# Reshaping a minibinder against a nuclear transport factor 2 family protein

The surface this binder covers is a patch of strands and loops, rich in aromatic side chains and bordered by a polar loop. It belongs to a nuclear transport factor 2 family protein from Streptomycetaceae. The structures and binding effects described here all come from computation, and none is an experimental measurement.

Target sequence: MPNPLTSKLSRSMFPSMSSDLSTTDSFLDAWASAELAGDAAALEPLLHERFRAVGPFGFLLDREQWLKRFADGLAYSAFSFSADEEAREVGGVTFVIGTQQQQGTYQGHRTDGAFRVSLALTGGPQWRLVGIHLSLRTPPTSPERQP

Starting binder, 80 residues: DEEIEELRRELEEMMKDFYNEELERMFDAFFRELRRARERGDKERVKRIIDRFLDRYGHFFMFNPELFKFLERKLRKLAQ

Predicted structure:
Amino acid sequence: MPNPLTSKLSRSMFPSMSSDLSTTDSFLDAWASAELAGDAAALEPLLHERFRAVGPFGFLLDREQWLKRFADGLAYSAFSFSADEEAREVGGVTFVIGTQQQQGTYQGHRTDGAFRVSLALTGGPQWRLVGIHLSLRTPPTSPERQP
Amino acid sequence: DEEIEELRRELEEMMKDFYNEELERMFDAFFRELRRARERGDKERVKRIIDRFLDRYGHFFMFNPELFKFLERKLRKLAQ
């Protein structure tokens, strides 16, 4: 059912015309902001109780391990996410595939890089992240680097 | 270098659930360079090799703090 809010908000500002897409964008902004800030308290309500993460080398992390990353010494100086394709909804789960770019340190060591990231969101409009899987887009070491 | 070989075995045990050829190549290259520097007795080069490795793979270690703590402790001891 179209409503007056849609009329007030120019449809040209939302080309997909899906409020779920806009809500997904708001979730992604909050998530990226919490990561950039290193704010586990801000991140915690964004994670589903059954959250699991797969790191770029196949590490499997549970919710507690994921939240403790900042206390363990992770600090971003830049963190951004951009969708690489339209979000896909299946059975109440929204799948987002995009690129995470980051700069920062882990206990004084650089973490700069980019990842292809798959995110699984559920529970809309109060979206929660139930899964994240990261894969490297840029190798951590150039094989052509001279000794 | 028995200390490096023992560390290598301990790392493989700690990572047994996800250890693969890519990780093996990463650690092979690192330990080869480290072994050579230790054989020459070049303590400053050993420290630089360790720091460079930890810095280059920070995006790996940020996902496994227990592995990082273990590895850093062992590597710093090797550099003494």
């Amino acid at each position: 059912m179209p409503n007056p809010l849609t009329s007030k908000l120019s449809r040209s500002m939302f080309p997909s015309m899906s409020s779920d897409l806009s809500t997904t964008d708001s979730f992604l902004d909050a998530w990226a902001s919490a990561e950039l800030a290193g704010d586990a308290a801000a991140l915690e309500p964004l994670l589903h109780e059954r959250f699991r993460a797969v790191g770029p080398f196949g590490f499997l992390l549970d919710r507690e391990q994921w939240l403790k990353r900042f206390a363990d010494g992770l600090a971003y100086s830049a963190f951004s996410f951009s969708a690489d394709e339209e979000a896909r909804e299946v059975g109440g789960v929204t799948f987002v595939i995009g690129t995470q770019q980051q700069q920062g340190t882990y206990q004084g060591h650089r973490t700069d890089g980019a990842f292809r990231v798959s995110l699984a969101l559920t529970g809309g409009p109060q979206w929660r992240l139930v899964g994240i899987h990261l894969s490297l887009r840029t190798p951590p070491t150039s094989p052509e680097r001279q000794p | 270098d028995e200390e490096i070989e023992e560390l290598r075995r301990e790392l493989e045990e700690m990572m047994k659930d996800f250890y693969n050829e890519e990780l093996e190549r990463m650690f092979d290259a690192f330990f080869r360079e480290l072994r050579r520097a230790r054989e020459r007795g070049d303590k400053e080069r050993v420290k630089r090799i360790i720091d460079r490795f930890l810095d280059r793979y920070g995006h790996f270690f940020m996902f496994n703090p227990e592995l990082f703590k273990f590895l850093e402790r062992k590597l710093r001891k090797l550099a003494q």

Each step makes substitutions in the parent, the best binder so far, and is judged against it.

## Phe63Tyr

Problem: What does Phe63Tyr, adding a hydroxyl at the end of helix 3, do?

Solution: The design ranks better and becomes the parent. The ring still lies against target Gly55, Pro56, Phe59 and Trp66, and trades Leu134 for Leu61. Binder His59 also reaches target Phe57. Tyrosine preserves the aromatic packing, so the gain may reflect a better-seated ring.

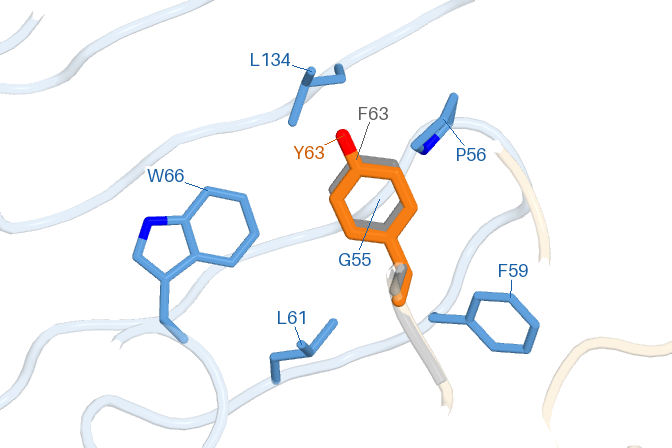
Phe63Tyr beside target Pro56, Phe59, Leu61 and Trp66, with the old side chain gray, the new one orange and target residues blue. Each close-up shows one of several predicted models, with close polar atoms joined by dashes; the text goes by what most predictions agree on, which may be fewer bonds.

## Ala29Ile and Phe60Asn

Problem: How does the binder respond to Ala29Ile in helix 2 with Phe60Asn in helix 3?

Solution: It ranks far worse, and no reliable pose emerges. In the parent, Ala29 has no steady target contact, while Phe60 packs against target Phe57 and Phe59. Polar asparagine probably suits those rings poorly, though isoleucine could also disturb the fold.

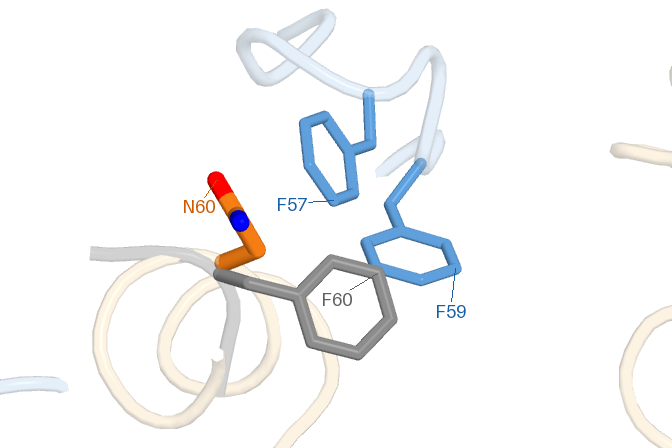
Phe60Asn with target Phe57 and Phe59.

## Ala29Val and Leu67Asn

Problem: What about Ala29Val together with Leu67Asn in helix 4?

Solution: The ranking falls steeply, again without a trustworthy pose. Leu67 only grazes target Phe59 in the parent, so contacts explain little. Either substitution might upset the binder's own helices.

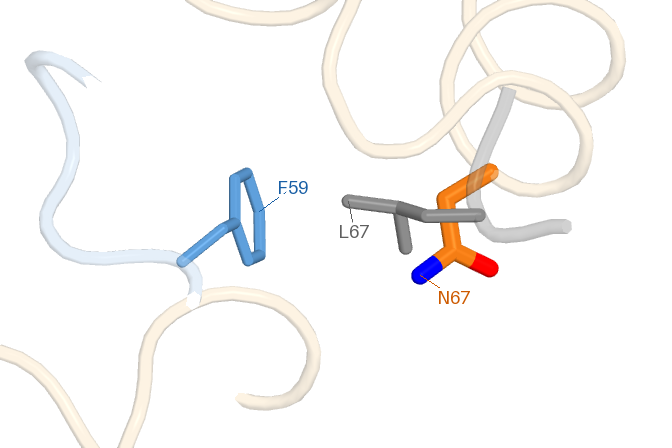
Leu67Asn with target Phe59.

## Phe18Val and Arg56Gly

Problem: What happens when Phe18Val shrinks a loop residue and Arg56Gly removes a side chain from helix 3?

Solution: The binder is predicted to bind more tightly, and both substitutions carry forward. Val18 retains the contact with target Phe59 and adds Gly58, perhaps because a smaller group can sit closer. Gly56 gives up only a faint touch on target Thr141. Their contributions cannot be separated.

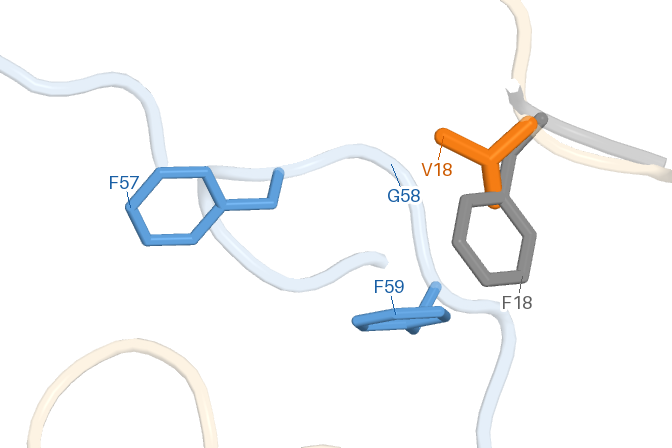
Phe18Val with target Phe57, Gly58 and Phe59.

## Phe60Leu and Phe68Pro

Problem: How do Phe60Leu and, in helix 4, Phe68Pro affect the complex?

Solution: The modelled interaction gets much weaker. Leu60 still meets target Phe57 and Phe59. But where Phe68 rests on target Tyr106, Gln107 and His109, proline only brushes the first two, and binder Pro65 loses target Asp72. Proline offers less surface and may distort the helix, though leucine could share the cost.

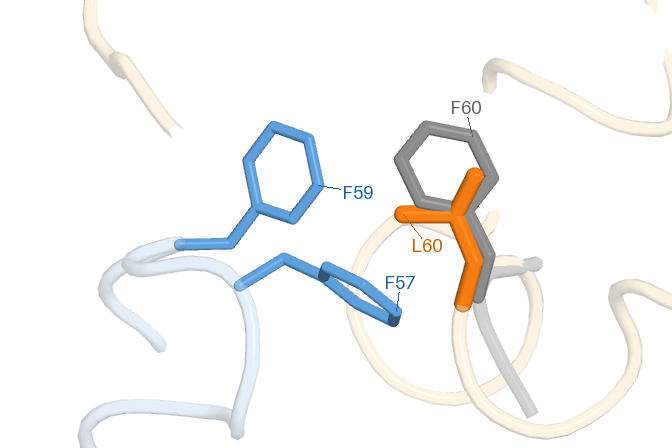
Phe60Leu with target Phe57 and Phe59.

## Phe60Tyr and Asn64Asp

Problem: What follows from Phe60Tyr plus Asn64Asp, in the turn after helix 3?

Solution: This pair ranks far worse. Tyr60 keeps target Phe57 but trades Phe59 for Leu136. Asp64 gains hydrogen bonds to the backbone of target Phe57 and Phe59, while binder Asp55 loses its backbone bond to target Arg110. Placing a charge against an aromatic patch may cost more than the new bonds repay.

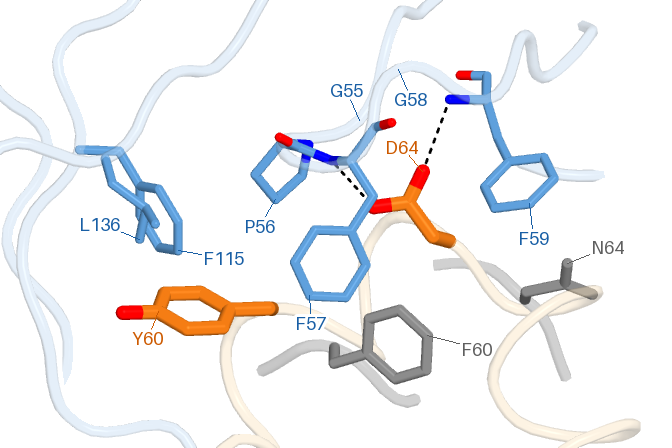
Asn64Asp and Phe60Tyr with target Phe57, Phe59 and Leu136.

## Phe60Tyr and Met62Ala

Problem: And if Phe60Tyr comes with Met62Ala, also in helix 3?

Solution: Predicted binding is much weaker. Tyr60 keeps both target phenylalanines, but whereas Met62 spans target Leu74, Tyr106 and Thr111, alanine reaches only Tyr106. The backbone bond from binder Asp55 to target Arg110 goes too. An unfilled hollow is a plausible cause, although Tyr60 is not cleared.

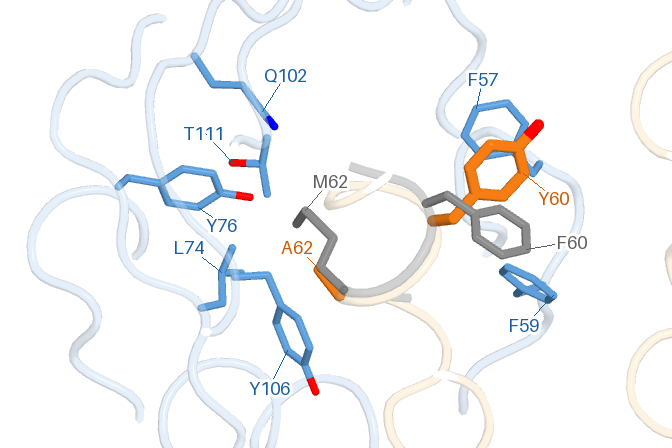
Met62Ala and Phe60Tyr with target Phe57, Phe59, Leu74, Tyr106 and Thr111.

## Asp55Ala

Problem: What is the effect of Asp55Ala, which removes a charge from helix 3?

Solution: The design ranks far below the parent. Asp55 forms a salt bridge and a backbone hydrogen bond with target Arg110, whereas alanine barely reaches His109 and Arg110. As this substitution stands alone, it suggests that the carboxylate anchors the helix to the polar loop.

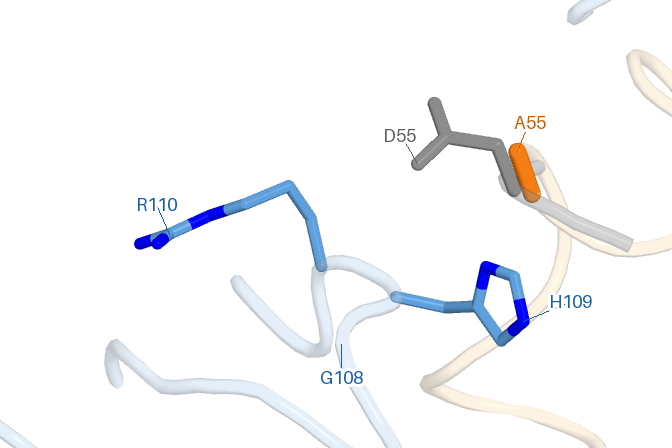
Asp55Ala with target Gly108, His109 and Arg110.

## Leu54Ile and Tyr57Leu

Problem: How do Leu54Ile and Tyr57Leu, both in helix 3, fare?

Solution: The modelled interaction weakens sharply. Ile54 still touches target His109 but lacks leucine's backbone hydrogen bond to it, and Leu57 loses tyrosine's light contact with target Arg110. Binder Asp55 and Gly58 both lose backbone bonds to Arg110. Despite new bonds nearby, the helix seems to fit this loop less well.

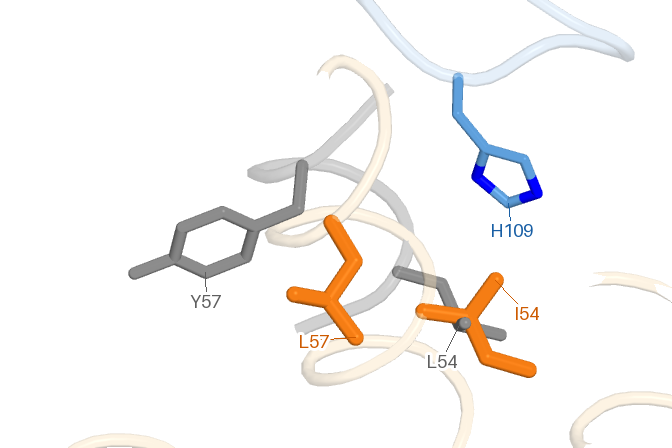
Leu54Ile and Tyr57Leu with target His109.

## Glu33Leu and Arg52Glu

Problem: What comes of Glu33Leu in helix 2 with the charge reversal Arg52Glu in helix 3?

Solution: The design ranks better, and the parent takes both. Neither original residue holds a steady target contact, nor does Leu33, and Glu52 only skims Gln146 and Pro147 in the target's tail. These contacts do not explain the gain.

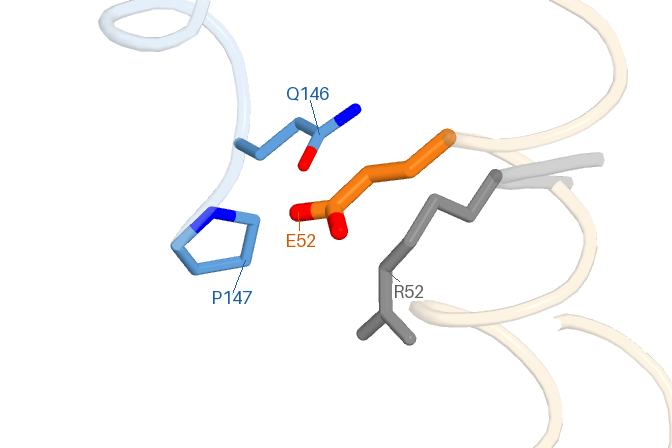
Arg52Glu with target Gln146 and Pro147.

## Phe60Val

Problem: What does Phe60Val do by itself?

Solution: The binder is predicted to bind more weakly. Valine touches target Phe57 and Phe59 as phenylalanine does, but binder Val18 loses target Gly58 and binder Pro65 loses target Asp72. In this parent, the smaller side chain may loosen the surrounding fit.

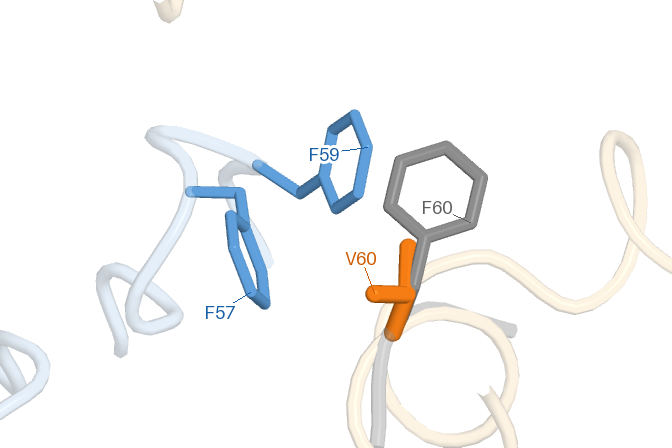
Phe60Val with target Phe57 and Phe59.

## His59Ala and Glu72Ile

Problem: Where do His59Ala in helix 3 and Glu72Ile in helix 4 leave the design?

Solution: It ranks worse. His59 packs on target Phe57, Thr111 and Phe115 and shares a backbone bond with Arg110; alanine keeps only Thr111. Neighbouring backbone bonds to the loop also disappear. Ile72 packs against target His109, which glutamate merely brushes, but this apparently cannot offset the losses.

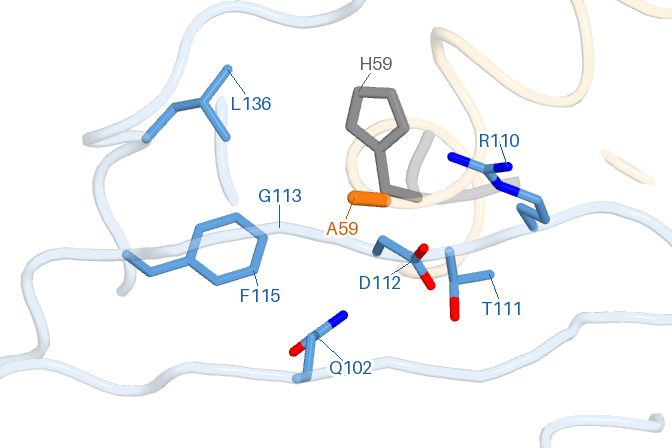
His59Ala with target Arg110, Thr111 and Phe115.

## Glu52Gln and Tyr63Phe

Problem: What if Glu52Gln neutralizes a charge while Tyr63Phe restores the original ring?

Solution: The modelled interaction gets weaker. Gln52 loses the faint contact with the target's tail, and binder Leu54 loses its backbone bond to target His109. Phe63 touches the same residues as tyrosine. The result agrees with the earlier preference for tyrosine, without isolating it.

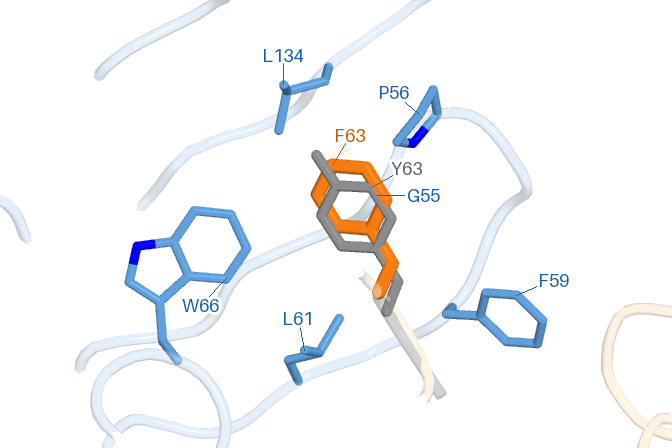
Tyr63Phe with target Pro56, Phe59, Leu61 and Trp66.

## Leu23Ile and Phe60Val

Problem: How does Phe60Val behave alongside Leu23Ile in helix 2?

Solution: The pair is predicted to bind more tightly, and both are kept. The pose shifts: Val60 leaves target Phe59, retains Phe57, and gains Pro56 and Leu136. Ile23 stays on target Phe57, joined by binder Val18 and Met26. Several backbone bonds to the polar loop go, while binder Asp55 gains a hydrogen bond to target His109.

Valine alone ranks worse in the same parent, so Ile23 makes the difference, perhaps by enabling a new nonpolar cluster around target Phe57.

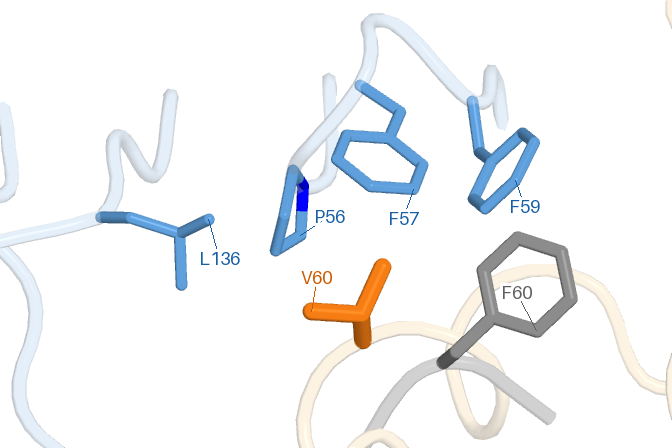
Phe60Val with target Pro56, Phe57, Phe59 and Leu136.

## His59Ala and Arg76Tyr

Problem: What results from His59Ala combined with Arg76Tyr in helix 4?

Solution: The ranking drops. His59 now covers target Thr111, Asp112, Gly113 and Phe115, and alanine again retains only Thr111. Tyr76 packs on target His109, which arginine only grazes, but binder Glu72 loses that contact. Both designs containing Ala59 rank worse, hinting that the histidine ring fills useful space.

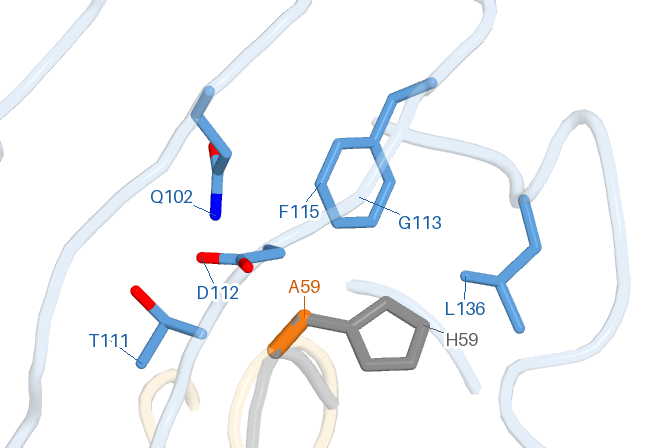
His59Ala with target Thr111, Asp112, Gly113 and Phe115.

## Glu72Ile

Problem: What does Glu72Ile do without a partner?

Solution: The modelled interaction gets stronger, and this design becomes the parent. Isoleucine gives up glutamate's hydrogen bond to target His109 but packs against both His109 and Tyr106. Elsewhere, binder Leu33, Ile49 and Phe53 gain target Pro143. A nonpolar group seems to suit these ring faces, which points to Ala59 as the likelier liability in the earlier pairing.

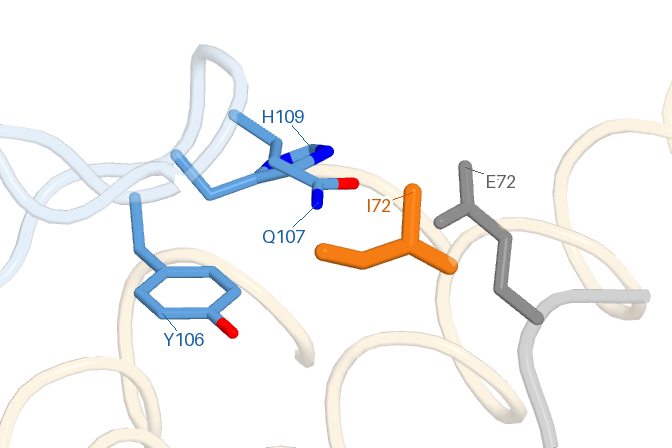
Glu72Ile with target Tyr106, Gln107 and His109.

## Phe61Trp and Tyr63Arg

Problem: How does the binder take Phe61Trp and Tyr63Arg, both in helix 3?

Solution: It is predicted to bind far more weakly. The pose shifts, and position 61 moves from target Phe59 to Tyr106. Arg63 touches target Pro56, Leu61 and Trp66, but loses tyrosine's packing on Gly55, Phe59, Phe115 and Leu134 and its hydrogen bond to Gln102. A flexible cation probably fills this largely nonpolar pocket poorly, and tryptophan's bulk may contribute.

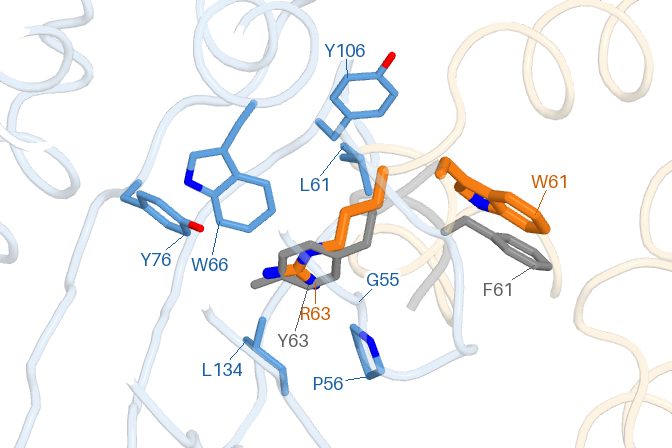
Tyr63Arg and Phe61Trp with target Pro56, Trp66, Tyr106 and Leu134.

## Phe68Asn

Problem: What changes with Phe68Asn in helix 4?

Solution: The design ranks worse. Asparagine still touches target Tyr106, but a small amide presumably covers that ring less well than phenylalanine does. Binder Leu33, Ile49 and Glu52 also lose target Pro143, suggesting that the effect spreads across the interface.

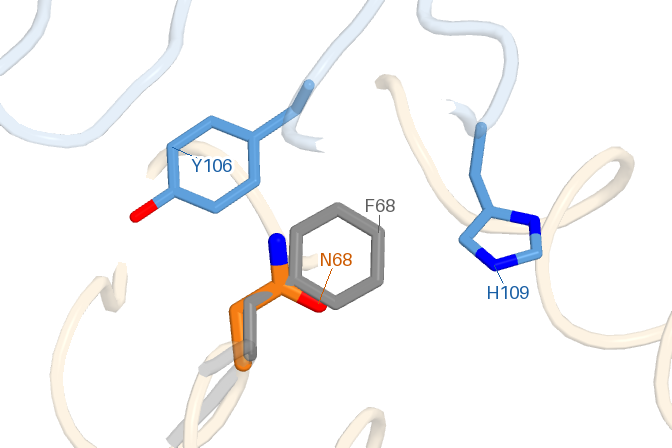
Phe68Asn with target Tyr106 and His109.

## What this target wants from a binder

The best design is the one produced by the lone Glu72Ile step. It also carries Phe18Val, Leu23Ile, Glu33Leu, Arg52Glu, Arg56Gly, Phe60Val and Phe63Tyr. It ranks far better than the start, and its interface is predicted with confidence.

Final binder: DEEIEELRRELEEMMKDVYNEEIERMFDAFFRLLRRARERGDKERVKRIIDEFLDGYGHVFMYNPELFKFLIRKLRKLAQ

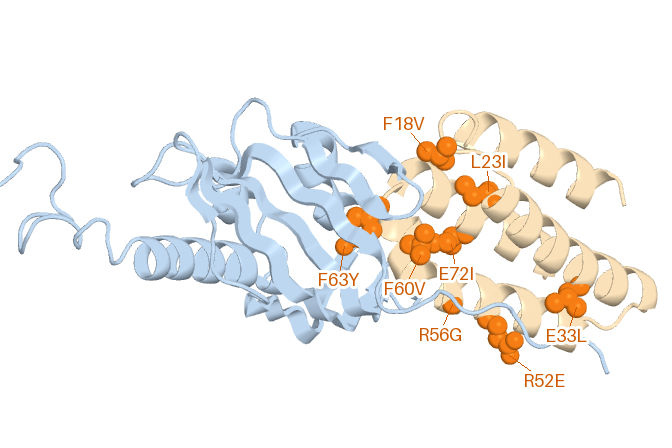
The final complex, with the target pale blue, the binder pale orange and side chains that differ from the start as orange spheres.

The predictions favor nonpolar cover around target Phe57 and Phe59, supplied by binder Val18, Ile23, Met26, Val60 and Phe61, with Val60 favored only alongside Ile23. At binder position 63 they favor tyrosine, whose ring packs on target Pro56, Phe59 and Trp66 and whose hydroxyl can reach Gln102.

Along the polar loop, they favor the binder's acidic Asp55 beside target His109 and Arg110. Less directly, they support keeping the bulk of binder His59 and Met62 near target Thr111. Target Tyr106 is best served by the binder's aromatic Phe68 and aliphatic Ile72. Binder Leu33, Ile49 and Phe53 add nonpolar packing on target Pro143, though its worth is not tested separately.

The clearest substitutions to avoid in the binder are Asp55Ala and Phe68Asn. Paired substitutions also caution against alanine at 59 or 62, asparagine or tyrosine at 60, charge at 63 or 64, and proline at 68. Overall, the predictions favor well-fitted nonpolar packing with an acidic anchor, and extra hydrogen bonds alone do not ensure a better rank.